A glutamate on a helix of the bacterial large ribosomal subunit protein uL29 meets the starting antibody in several ways at once: a tyrosine gives it a hydrogen bond, a lysine pairs with its charge, and a phenylalanine rests against it. The largely helical site around it mixes charged and nonpolar side chains. All structures and binding effects described here are predictions, and none has been measured.

The target sequence is: MSKIADFKELTIKELEARKSELRHEAFNLRIQQQGGQLEKPHLLRSIRRDAARIETVLAEKRNAAKSAK

The starting antibody Fv is: VH: QVQLQQSGPDVVRPGVSVKISCKGSGYTFTDHAMHWVKQSHAKSLEWIGVILPEFEYEKYNQKFKGKAAITVDKSSSTAYLELARLTSEDSAIYYCASDEPEGGMAYWGQGTSVTVSS VL: DIVLTQSPATLSVTPGDSVSLSCRASQTINILLHWYQQKSHESPRLLIKYATRLESGIPSRFSGSGSGTDFTLSINSVETEDFGMYFCQQGRIFLSTFGAGTKLELK

In silico complex, binder last:
Amino acid sequence: MSKIADFKELTIKELEARKSELRHEAFNLRIQQQGGQLEKPHLLRSIRRDAARIETVLAEKRNAAKSAK
Amino acid sequence: QVQLQQSGPDVVRPGVSVKISCKGSGYTFTDHAMHWVKQSHAKSLEWIGVILPEFEYEKYNQKFKGKAAITVDKSSSTAYLELARLTSEDSAIYYCASDEPEGGMAYWGQGTSVTVSS
Amino acid sequence: DIVLTQSPATLSVTPGDSVSLSCRASQTINILLHWYQQKSHESPRLLIKYATRLESGIPSRFSGSGSGTDFTLSINSVETEDFGMYFCQQGRIFLSTFGAGTKLELK
Repeated sequence: MSKIADFKELTIKELEARKSELRHEAFNLRIQQQGGQLEKPHLLRSIRRDAARIETVLAEKRNAAKSAK
Repeated sequence: QVQLQQSGPDVVRPGVSVKISCKGSGYTFTDHAMHWVKQSHAKSLEWIGVILPEFEYEKYNQKFKGKAAITVDKSSSTAYLELARLTSEDSAIYYCASDEPEGGMAYWGQGTSVTVSS
Repeated sequence: DIVLTQSPATLSVTPGDSVSLSCRASQTINILLHWYQQKSHESPRLLIKYATRLESGIPSRFSGSGSGTDFTLSINSVETEDFGMYFCQQGRIFLSTFGAGTKLELK
């Protein structure tokens, strides 16, 4: 879906908003998977990976903000 | 340079279907969500739905379920919008638009006019 | 479903005026709000993403503000090339909506 470099251009607030959307969609896809209706299991994995990439970038930006004091 | 090239205008009679194409070039087609947007003669924009080409995963505005079908051909970097059982309410300009990885529909096709004439 | 309400429907101004266009969401969308301009006979053009981030190539007289449910597009010193339609979009990829638009026209 997206590369970690694409997320690095976003601000903390933008990343939080994007993460929230991805987690919501991942939850919907997990419901489908548990019901045996998920036709595209690679999509769920990709969305989870993007959410993890966002968490990594958020941690980096939050640490950089602390160090800038 | 990113381009989204749409098929030409259609004039059709009520009750038939049309299929609009949108060919993407200048970028990696499967890395970007593709949206379809309707603009009626009242000039309002309505979001029809989206497809993630890599996964062939589509989601629709509830209003367009049963009316619209979004598909892709990854080998030709082309997205399609099919509109079924057309009525005069379906007369509009239809746009494809590509989402940026960072967000927002940054690239738009030129629009395809569909006119349903009795 | 999230409804976006734009106001006013039409805004008549003279070049040089500064204006604000409103977009209200029926529920919080945080900062997932994008703004588009559409001139006559053209496709929409992305102006602002995430409520406040100016898209590359867009003049600095455009700015966006807001979060949650209330959003504003501001144009400082309107130019003749700015007349047209302005749309807000709640920018969720998997379920998106547009406002009905505001027409910016010459007084």

Antibody residues carry H: or L: for the heavy or light chain and are numbered sequentially along each; unprefixed residues belong to the target. Each variant is made from, and compared with, the working design, meaning the best so far.

H:Glu102→Tyr is predicted to strengthen binding. The original glutamate, in CDR-H3, touches Leu10 but sits near the like charges of Asp6 and Glu9. Tyrosine instead lies against Ser2, Phe7, Arg18 and Leu22 and forms a hydrogen bond to Asp50. Relief of repulsion and broader packing probably both contribute. This variant becomes the working design.

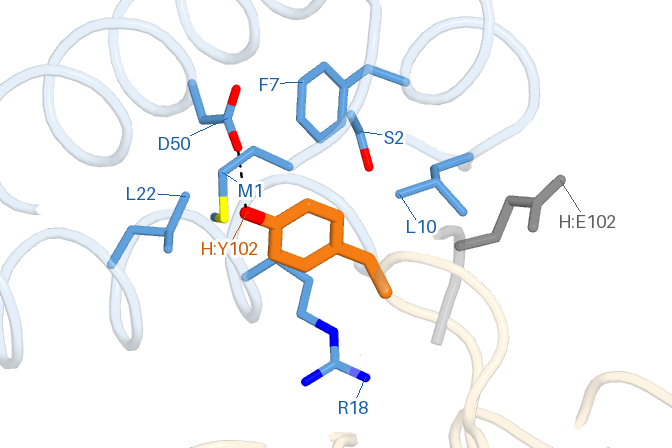
H:Glu102→Tyr, with the old side chain gray, the new one orange, and target residues including Phe7, Arg18, Leu22 and Asp50 blue. The close-ups each come from a single predicted structure, whose polar contacts are dashed; the text goes by what most predictions agree on, which may be fewer bonds.

With H:Phe55→Gly + H:Pro101→Lys, predicted binding weakens. The CDR-H2 phenylalanine covers Met1, His42, Leu43 and Ser46, whereas glycine makes no lasting contact. The new CDR-H3 lysine forms a salt bridge with Asp50, and H:Glu58 pairs with Lys40, but these gains apparently fall short of the cost. Neither mutation is kept.

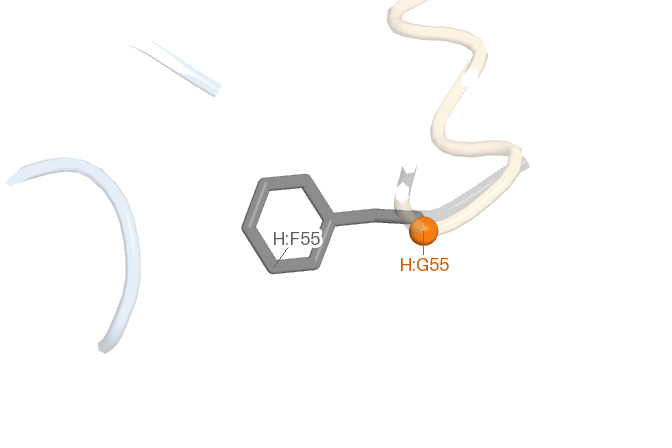
H:Phe55→Gly, with the old binder laid onto the new pose and no target residue near enough to draw.

L:Tyr50→Val + L:Ile93→Tyr is predicted to weaken binding greatly. In CDR-L2, valine still touches Glu14 but loses the tyrosine's packing and hydrogen bond with Arg18. The new CDR-L3 ring reaches Glu21, Leu22 and Glu25, while its neighbor L:Phe94 gives up a backbone hydrogen bond to Glu21. Either loop could account for the setback.

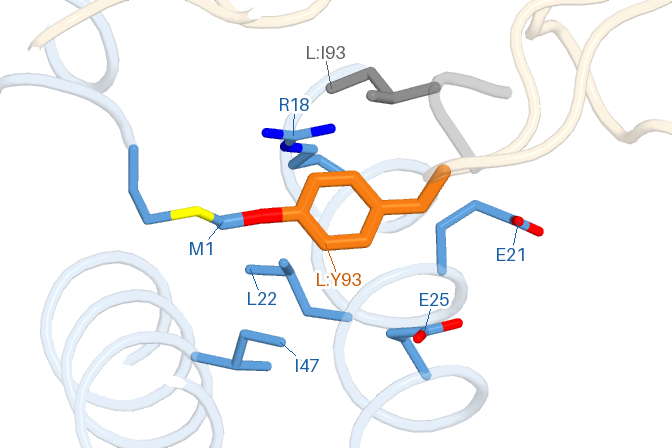
L:Ile93→Tyr among target residues including Arg18, Glu21, Leu22 and Glu25.

For H:Tyr57→Gly + L:Ile31→His, the prediction is much weaker binding. In the working design, the CDR-H2 tyrosine donates a hydrogen bond to Glu25 and rests on Leu29, Lys40 and Leu43, while the CDR-L1 isoleucine meets Lys13 and Glu14. The variant cannot be placed reliably on the target, so loss of the tyrosine's contacts is only a plausible cause.

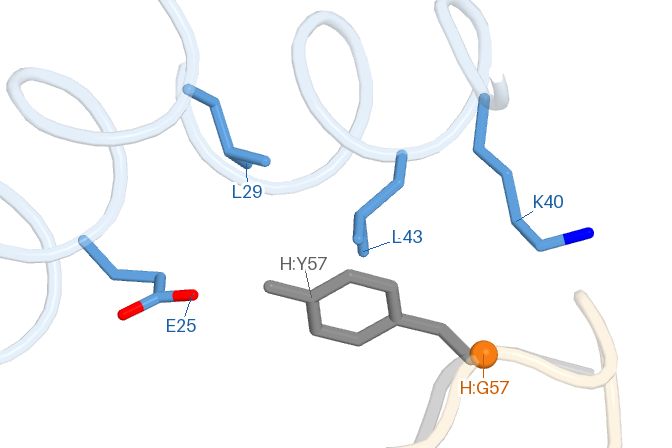
H:Tyr57→Gly laid onto the earlier design's pose, beside Glu25, Leu29, Lys40 and Leu43.

H:Glu56→Asp leaves predicted binding essentially unchanged. Both acids only graze Lys40 from CDR-H2, so shortening the side chain while preserving its charge presumably disturbs little. A backbone hydrogen bond appears between H:Tyr102 and Arg18 without evident benefit, and the working design keeps its glutamate.

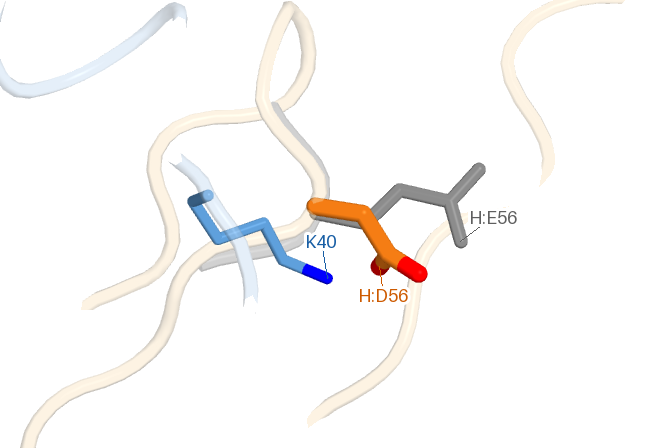
H:Glu56→Asp next to the target's Lys40.

H:Pro101→Gly + H:Tyr102→Gln is expected to weaken binding. Glycine, like proline, only brushes Ser2 and Asp6. Glutamine gives up the tyrosine's packing and its bond to Asp50, making only slight contact with Asp6, Glu9 and Leu10. The missing ring is a likely explanation, although glycine may also loosen the loop.

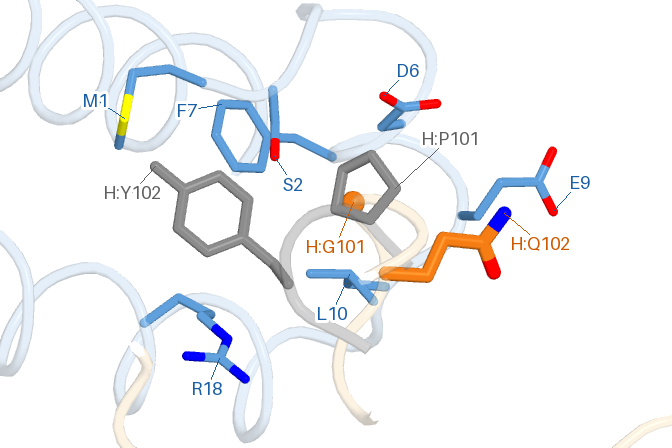
H:Pro101→Gly + H:Tyr102→Gln near target residues including Asp6, Phe7, Glu9, Leu10 and Arg18.

The combination H:Leu52→His + H:Glu56→Arg + L:Tyr50→Lys + L:Gly91→Ser is predicted to weaken binding sharply. Beforehand, the heavy-chain residues only skim Leu43 and Lys40, whereas L:Tyr50 and the backbone of L:Gly91 form hydrogen bonds with Arg18. Positive charges introduced near Arg18 and Lys40 could be repelled, but no dependable pose emerges to support that reading.

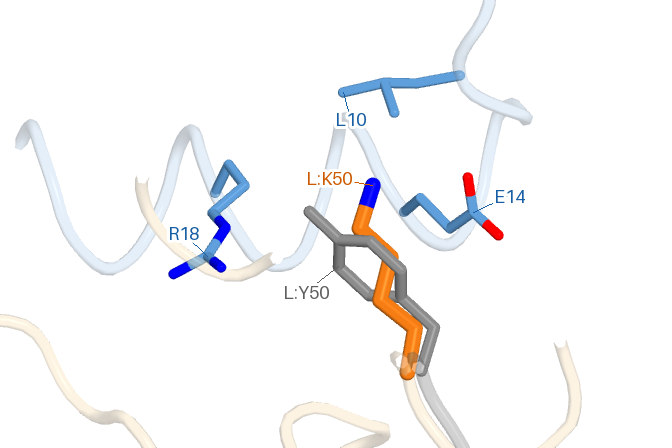
L:Tyr50→Lys laid onto the earlier design's pose, with Leu10, Glu14 and Arg18.

On its own, L:Leu32→Phe greatly weakens predicted binding. The CDR-L1 leucine sits against Ala17, whose small side chain allows a close approach to the helix. A larger, rigid ring may not fit there, though the variant's placement is too uncertain to show a clash. Leucine stays.

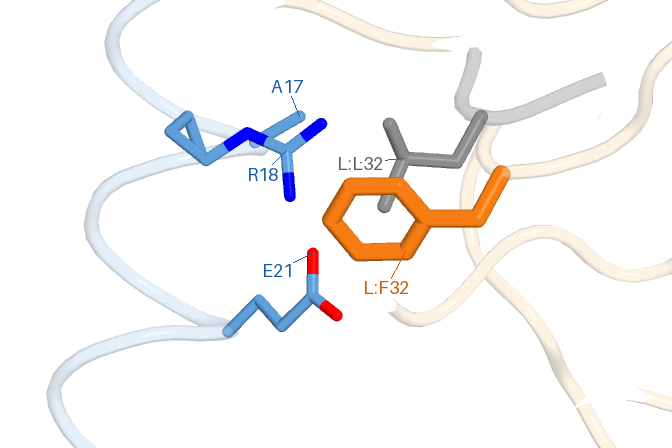
L:Leu32→Phe with the target's Ala17, Arg18 and Glu21.

H:Phe55→Ser is predicted to weaken binding. In place of the ring's packing across Met1, His42, Leu43 and Ser46, serine makes glancing contact with Lys40, His42 and Leu43. H:Leu52 now meets Met1 and H:Glu56 gains a backbone hydrogen bond to Lys40, without making up the difference. This isolated mutation suggests that the patch prefers a nonpolar partner to a small polar one.

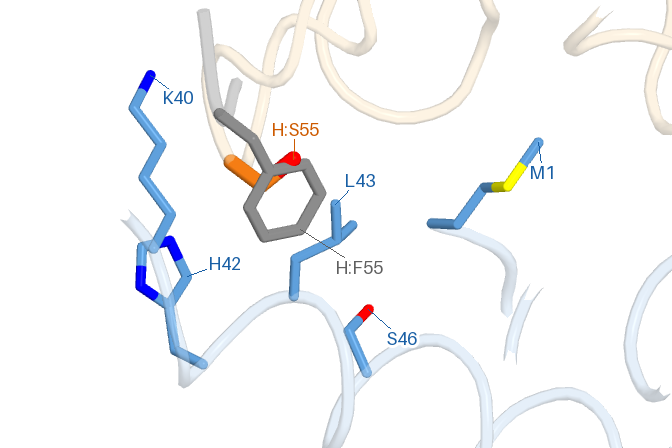
H:Phe55→Ser beside Met1, Lys40, His42, Leu43 and Ser46.

The combination H:Thr28→Asp + H:Glu100→Lys + H:Pro101→Ile + L:Ile93→Leu is predicted to strengthen binding. Where H:Glu100 has no stable partner, lysine forms a salt bridge with Asp6, and H:Ile101 settles against Met1 where proline hardly reaches the target. H:Asp28 stays clear of the interface, and L:Leu93 preserves the backbone hydrogen bond to Glu21. Better charge matching and packing in CDR-H3 offer a reasonable explanation, though no mutation is tested alone. All four enter the working design.

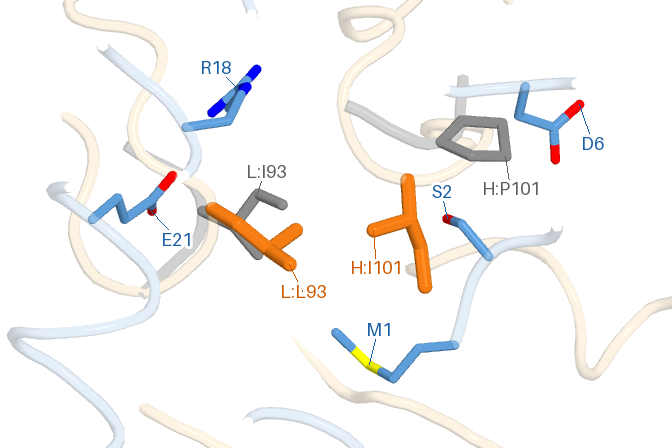
L:Ile93→Leu and H:Pro101→Ile with Met1, Ser2, Asp6, Arg18 and Glu21.

With H:Phe55→Ile + L:Phe94→Pro, binding is expected to weaken substantially. Isoleucine keeps His42 and Leu43 but lets go of Met1 and Ser46. Proline, which has no backbone NH to donate, loses the hydrogen bond to Glu21 and most of the contact with Glu25. Glu25 also loses its bonds to H:Tyr57 and H:Lys59, suggesting a disturbance that spans both chains.

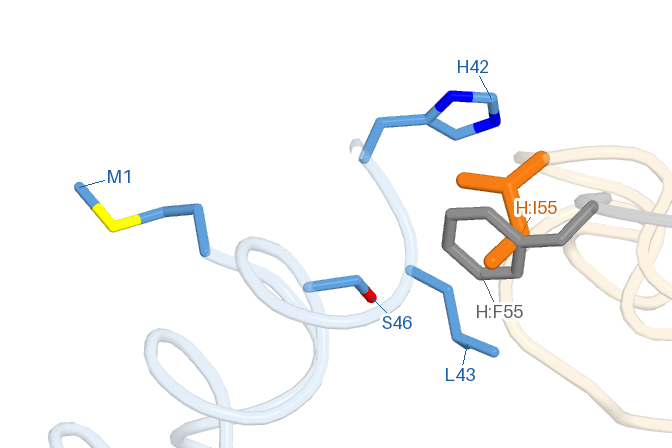
H:Phe55→Ile facing Met1, His42, Leu43 and Ser46.

H:Phe55→Ser + H:Lys59→Asn + L:Asn30→Asp + L:Ile31→Arg gives much weaker predicted binding. Serine again forfeits the ring's packing, and asparagine removes the salt bridge to Glu25. In CDR-L1, the aspartate remains peripheral, while arginine brings a positive charge close to Lys13. Lost packing, lost attraction and new repulsion may all contribute.

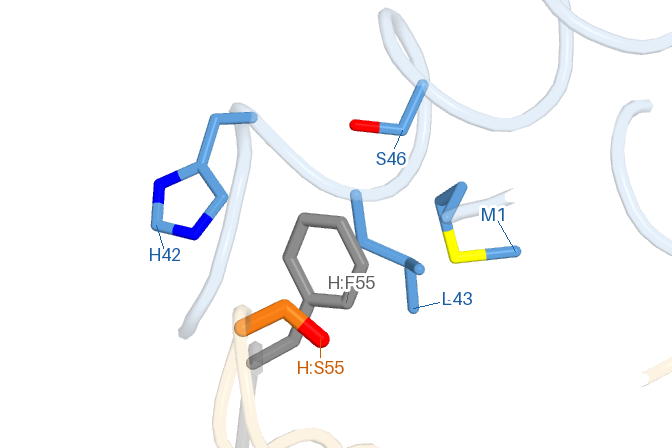
H:Phe55→Ser shown with Met1, His42, Leu43 and Ser46.

L:Asn30→Tyr + L:Ile31→Arg + L:Tyr50→Arg + L:Leu93→Tyr is predicted to weaken binding severely. The new contacts look attractive: L:Tyr30 lies along Lys13, Glu14 and Ala17, the arginines pair with Glu14 and Glu9, and L:Tyr93 meets Arg18. However, the pose shifts, and the hydrogen bonds from L:Tyr50 to Arg18 and from the L:Leu93 backbone to Glu21 disappear. The new pairings seem a poor exchange for the established fit.

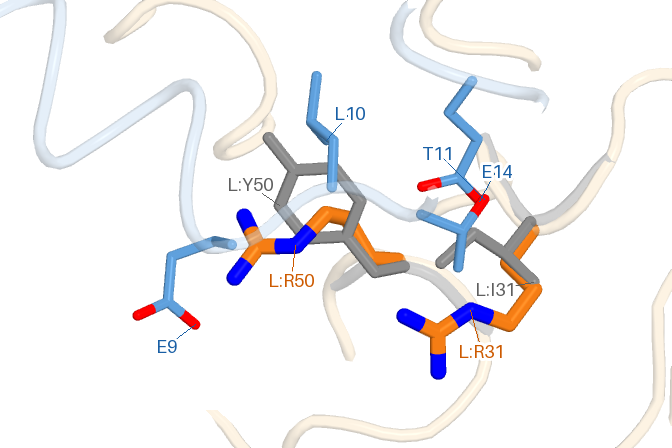
L:Ile31→Arg and L:Tyr50→Arg near Glu9, Leu10, Thr11 and Glu14, with the old binder laid onto the new pose.

For H:Tyr57→Gln + H:Lys100→Tyr + L:Ile31→Phe + L:Tyr50→Arg, a large weakening is predicted. These mutations replace the side chains that bond to Glu25, Asp6 and Arg18, along with the isoleucine against Lys13 and Glu14. No trustworthy arrangement of the complex results, so the damage cannot be traced to a particular contact.

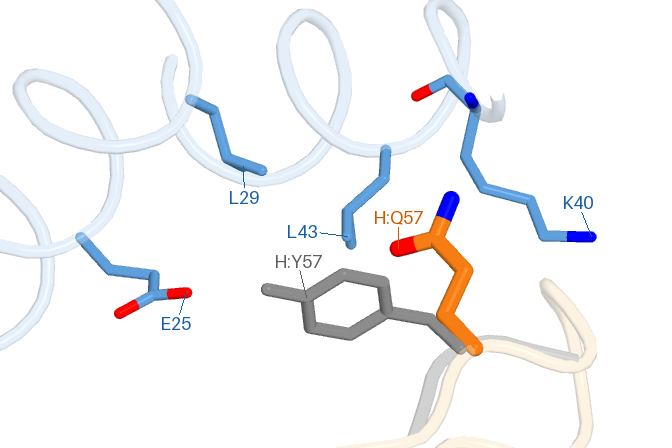
H:Tyr57→Gln laid onto the earlier design's pose, near Glu25, Leu29, Lys40 and Leu43.

H:Phe55→Val + H:Tyr102→Gln is expected to weaken binding greatly. Valine retains His42 and Leu43 but does not reach Met1 or Ser46. Glutamine bonds to Glu9 and touches Leu10, leaving the surface that tyrosine covers at Phe7, Arg18 and Leu22. Both variants containing this glutamine fare poorly, although neither isolates it.

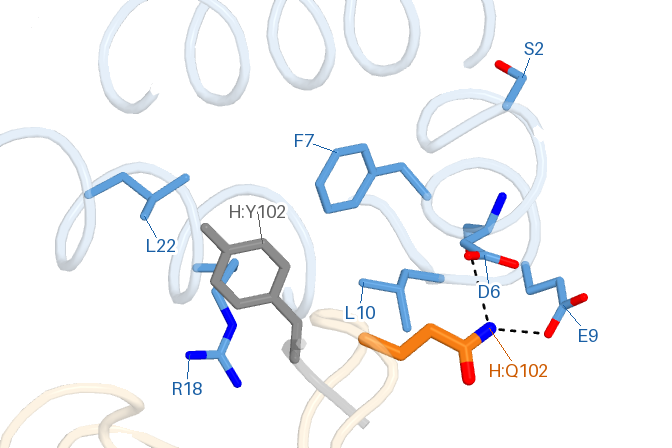
H:Tyr102→Gln among target residues including Phe7, Glu9, Leu10, Arg18 and Leu22.

With H:Leu52→Gln + H:Phe55→Val, predicted binding strengthens. Glutamine makes no lasting contact where leucine grazes Met1 and Leu43, and valine keeps only His42. Elsewhere, H:Glu56 gains a backbone hydrogen bond to Lys40, and H:Lys100 presses against Asp6 and adds a salt bridge to Glu9. Meanwhile H:Tyr57 leaves Leu29, and H:Tyr102 leaves Phe7 and Leu22. The polar gains may outweigh the lost packing, but the contacts do not clearly explain the result. Both mutations join the working design.

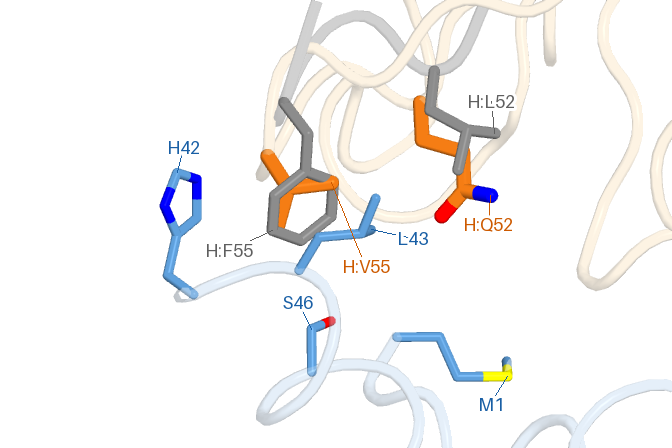
H:Leu52→Gln + H:Phe55→Val beside Met1, His42, Leu43 and Ser46.

H:Glu54→Asp + H:Tyr57→Phe + L:Leu32→Tyr + L:Gly91→His is predicted to weaken binding sharply. H:Phe57 touches Met1, Glu25 and Leu43 but lacks the hydroxyl that bonds to Glu25. L:Tyr32 adds a hydrogen bond to the Ala17 backbone, while L:Arg92 loses its salt bridge with Glu21. H:Asp54 and L:His91 make little or no contact, like the residues they replace. The missing hydroxyl and added light-chain bulk are both possible causes.

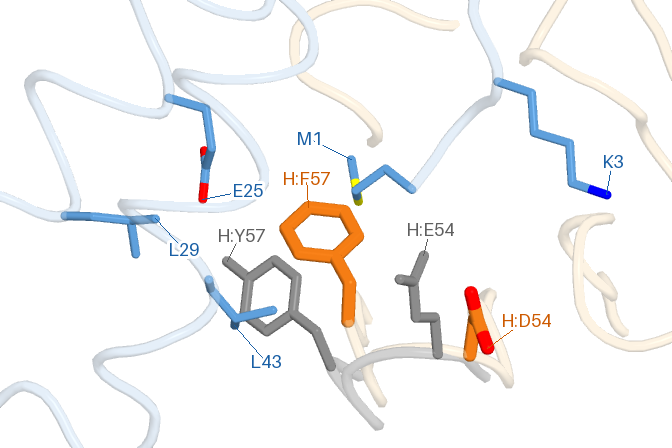
H:Tyr57→Phe and H:Glu54→Asp with Met1, Lys3, Glu25, Leu29 and Leu43.

For L:Arg53→Asp + L:Arg92→Lys + L:Leu93→Tyr + L:Phe94→Val, the prediction is far weaker binding. The CDR-L2 arginine pairs with Glu14 and bonds to the Glu9 backbone, whereas aspartate confronts Glu14 with a like charge. CDR-L3 loses its salt bridge and backbone hydrogen bond to Glu21, as well as its packing against Leu22. Glu25 also parts from its polar partners H:Tyr57 and H:Lys59, so the cost is probably spread along the helix.

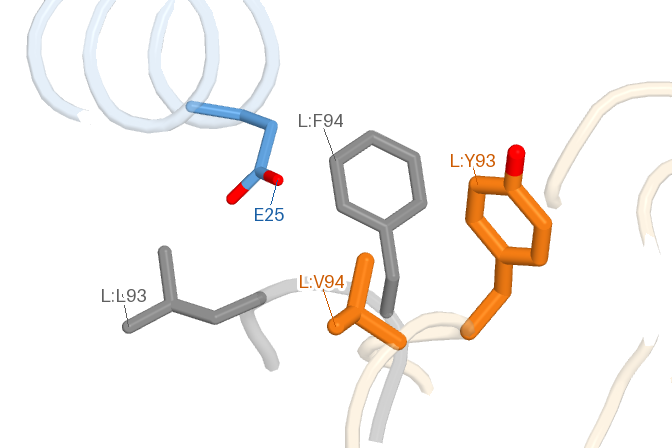
L:Leu93→Tyr and L:Phe94→Val near Glu25, with the old binder laid onto the new pose.

The best design overall carries H:Thr28→Asp + H:Leu52→Gln + H:Phe55→Val + H:Glu100→Lys + H:Pro101→Ile + H:Glu102→Tyr + L:Ile93→Leu. It is predicted to bind far more strongly than the starting antibody, and its interface is modelled with confidence.

Its sequence is: VH: QVQLQQSGPDVVRPGVSVKISCKGSGYDFTDHAMHWVKQSHAKSLEWIGVIQPEVEYEKYNQKFKGKAAITVDKSSSTAYLELARLTSEDSAIYYCASDKIYGGMAYWGQGTSVTVSS VL: DIVLTQSPATLSVTPGDSVSLSCRASQTINILLHWYQQKSHESPRLLIKYATRLESGIPSRFSGSGSGTDFTLSINSVETEDFGMYFCQQGRLFLSTFGAGTKLELK

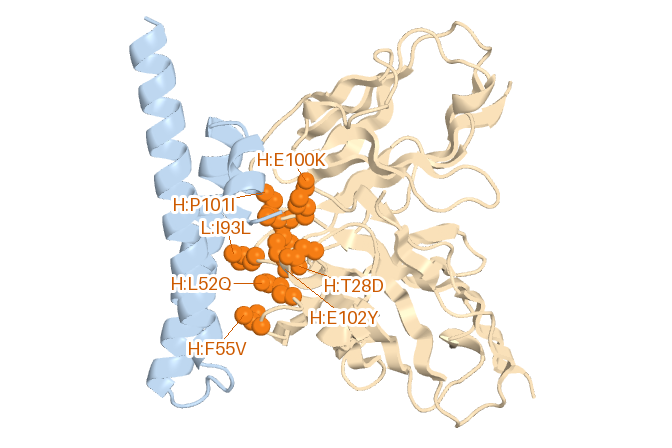
The whole final complex, with the target pale blue, the binder pale orange and side chains that differ from the start as orange spheres.

Against this target, the predictions favor a binder that answers the exposed acids with positive charges and hydrogen-bond donors. H:Lys100 serves Asp6 and Glu9, L:Arg53 serves Glu14, and L:Arg92 and the CDR-L3 backbone serve Glu21. Glu25 takes H:Lys59 and the hydroxyl of H:Tyr57, while the basic Lys40 takes H:Glu58.

Between these polar contacts, the favored packing comes from tyrosines at H:102 and L:50 against Arg18, phenylalanine at L:94 against Leu22 and Glu25, and aliphatic side chains at H:101, L:31 and L:32. H:55 does best with a nonpolar group against His42, and valine suffices when accompanied by H:Gln52. Single mutations support the preferences for tyrosine over glutamate at H:102, phenylalanine over serine at H:55 and leucine over phenylalanine at L:32; the rest are inferred from contacts and combined mutations.

The predictions discourage acids at H:102 or L:53, glycine or serine at H:55, and aromatic rings at L:32. They also discourage new contacts gained at the expense of the established bonds to Glu21 and Glu25.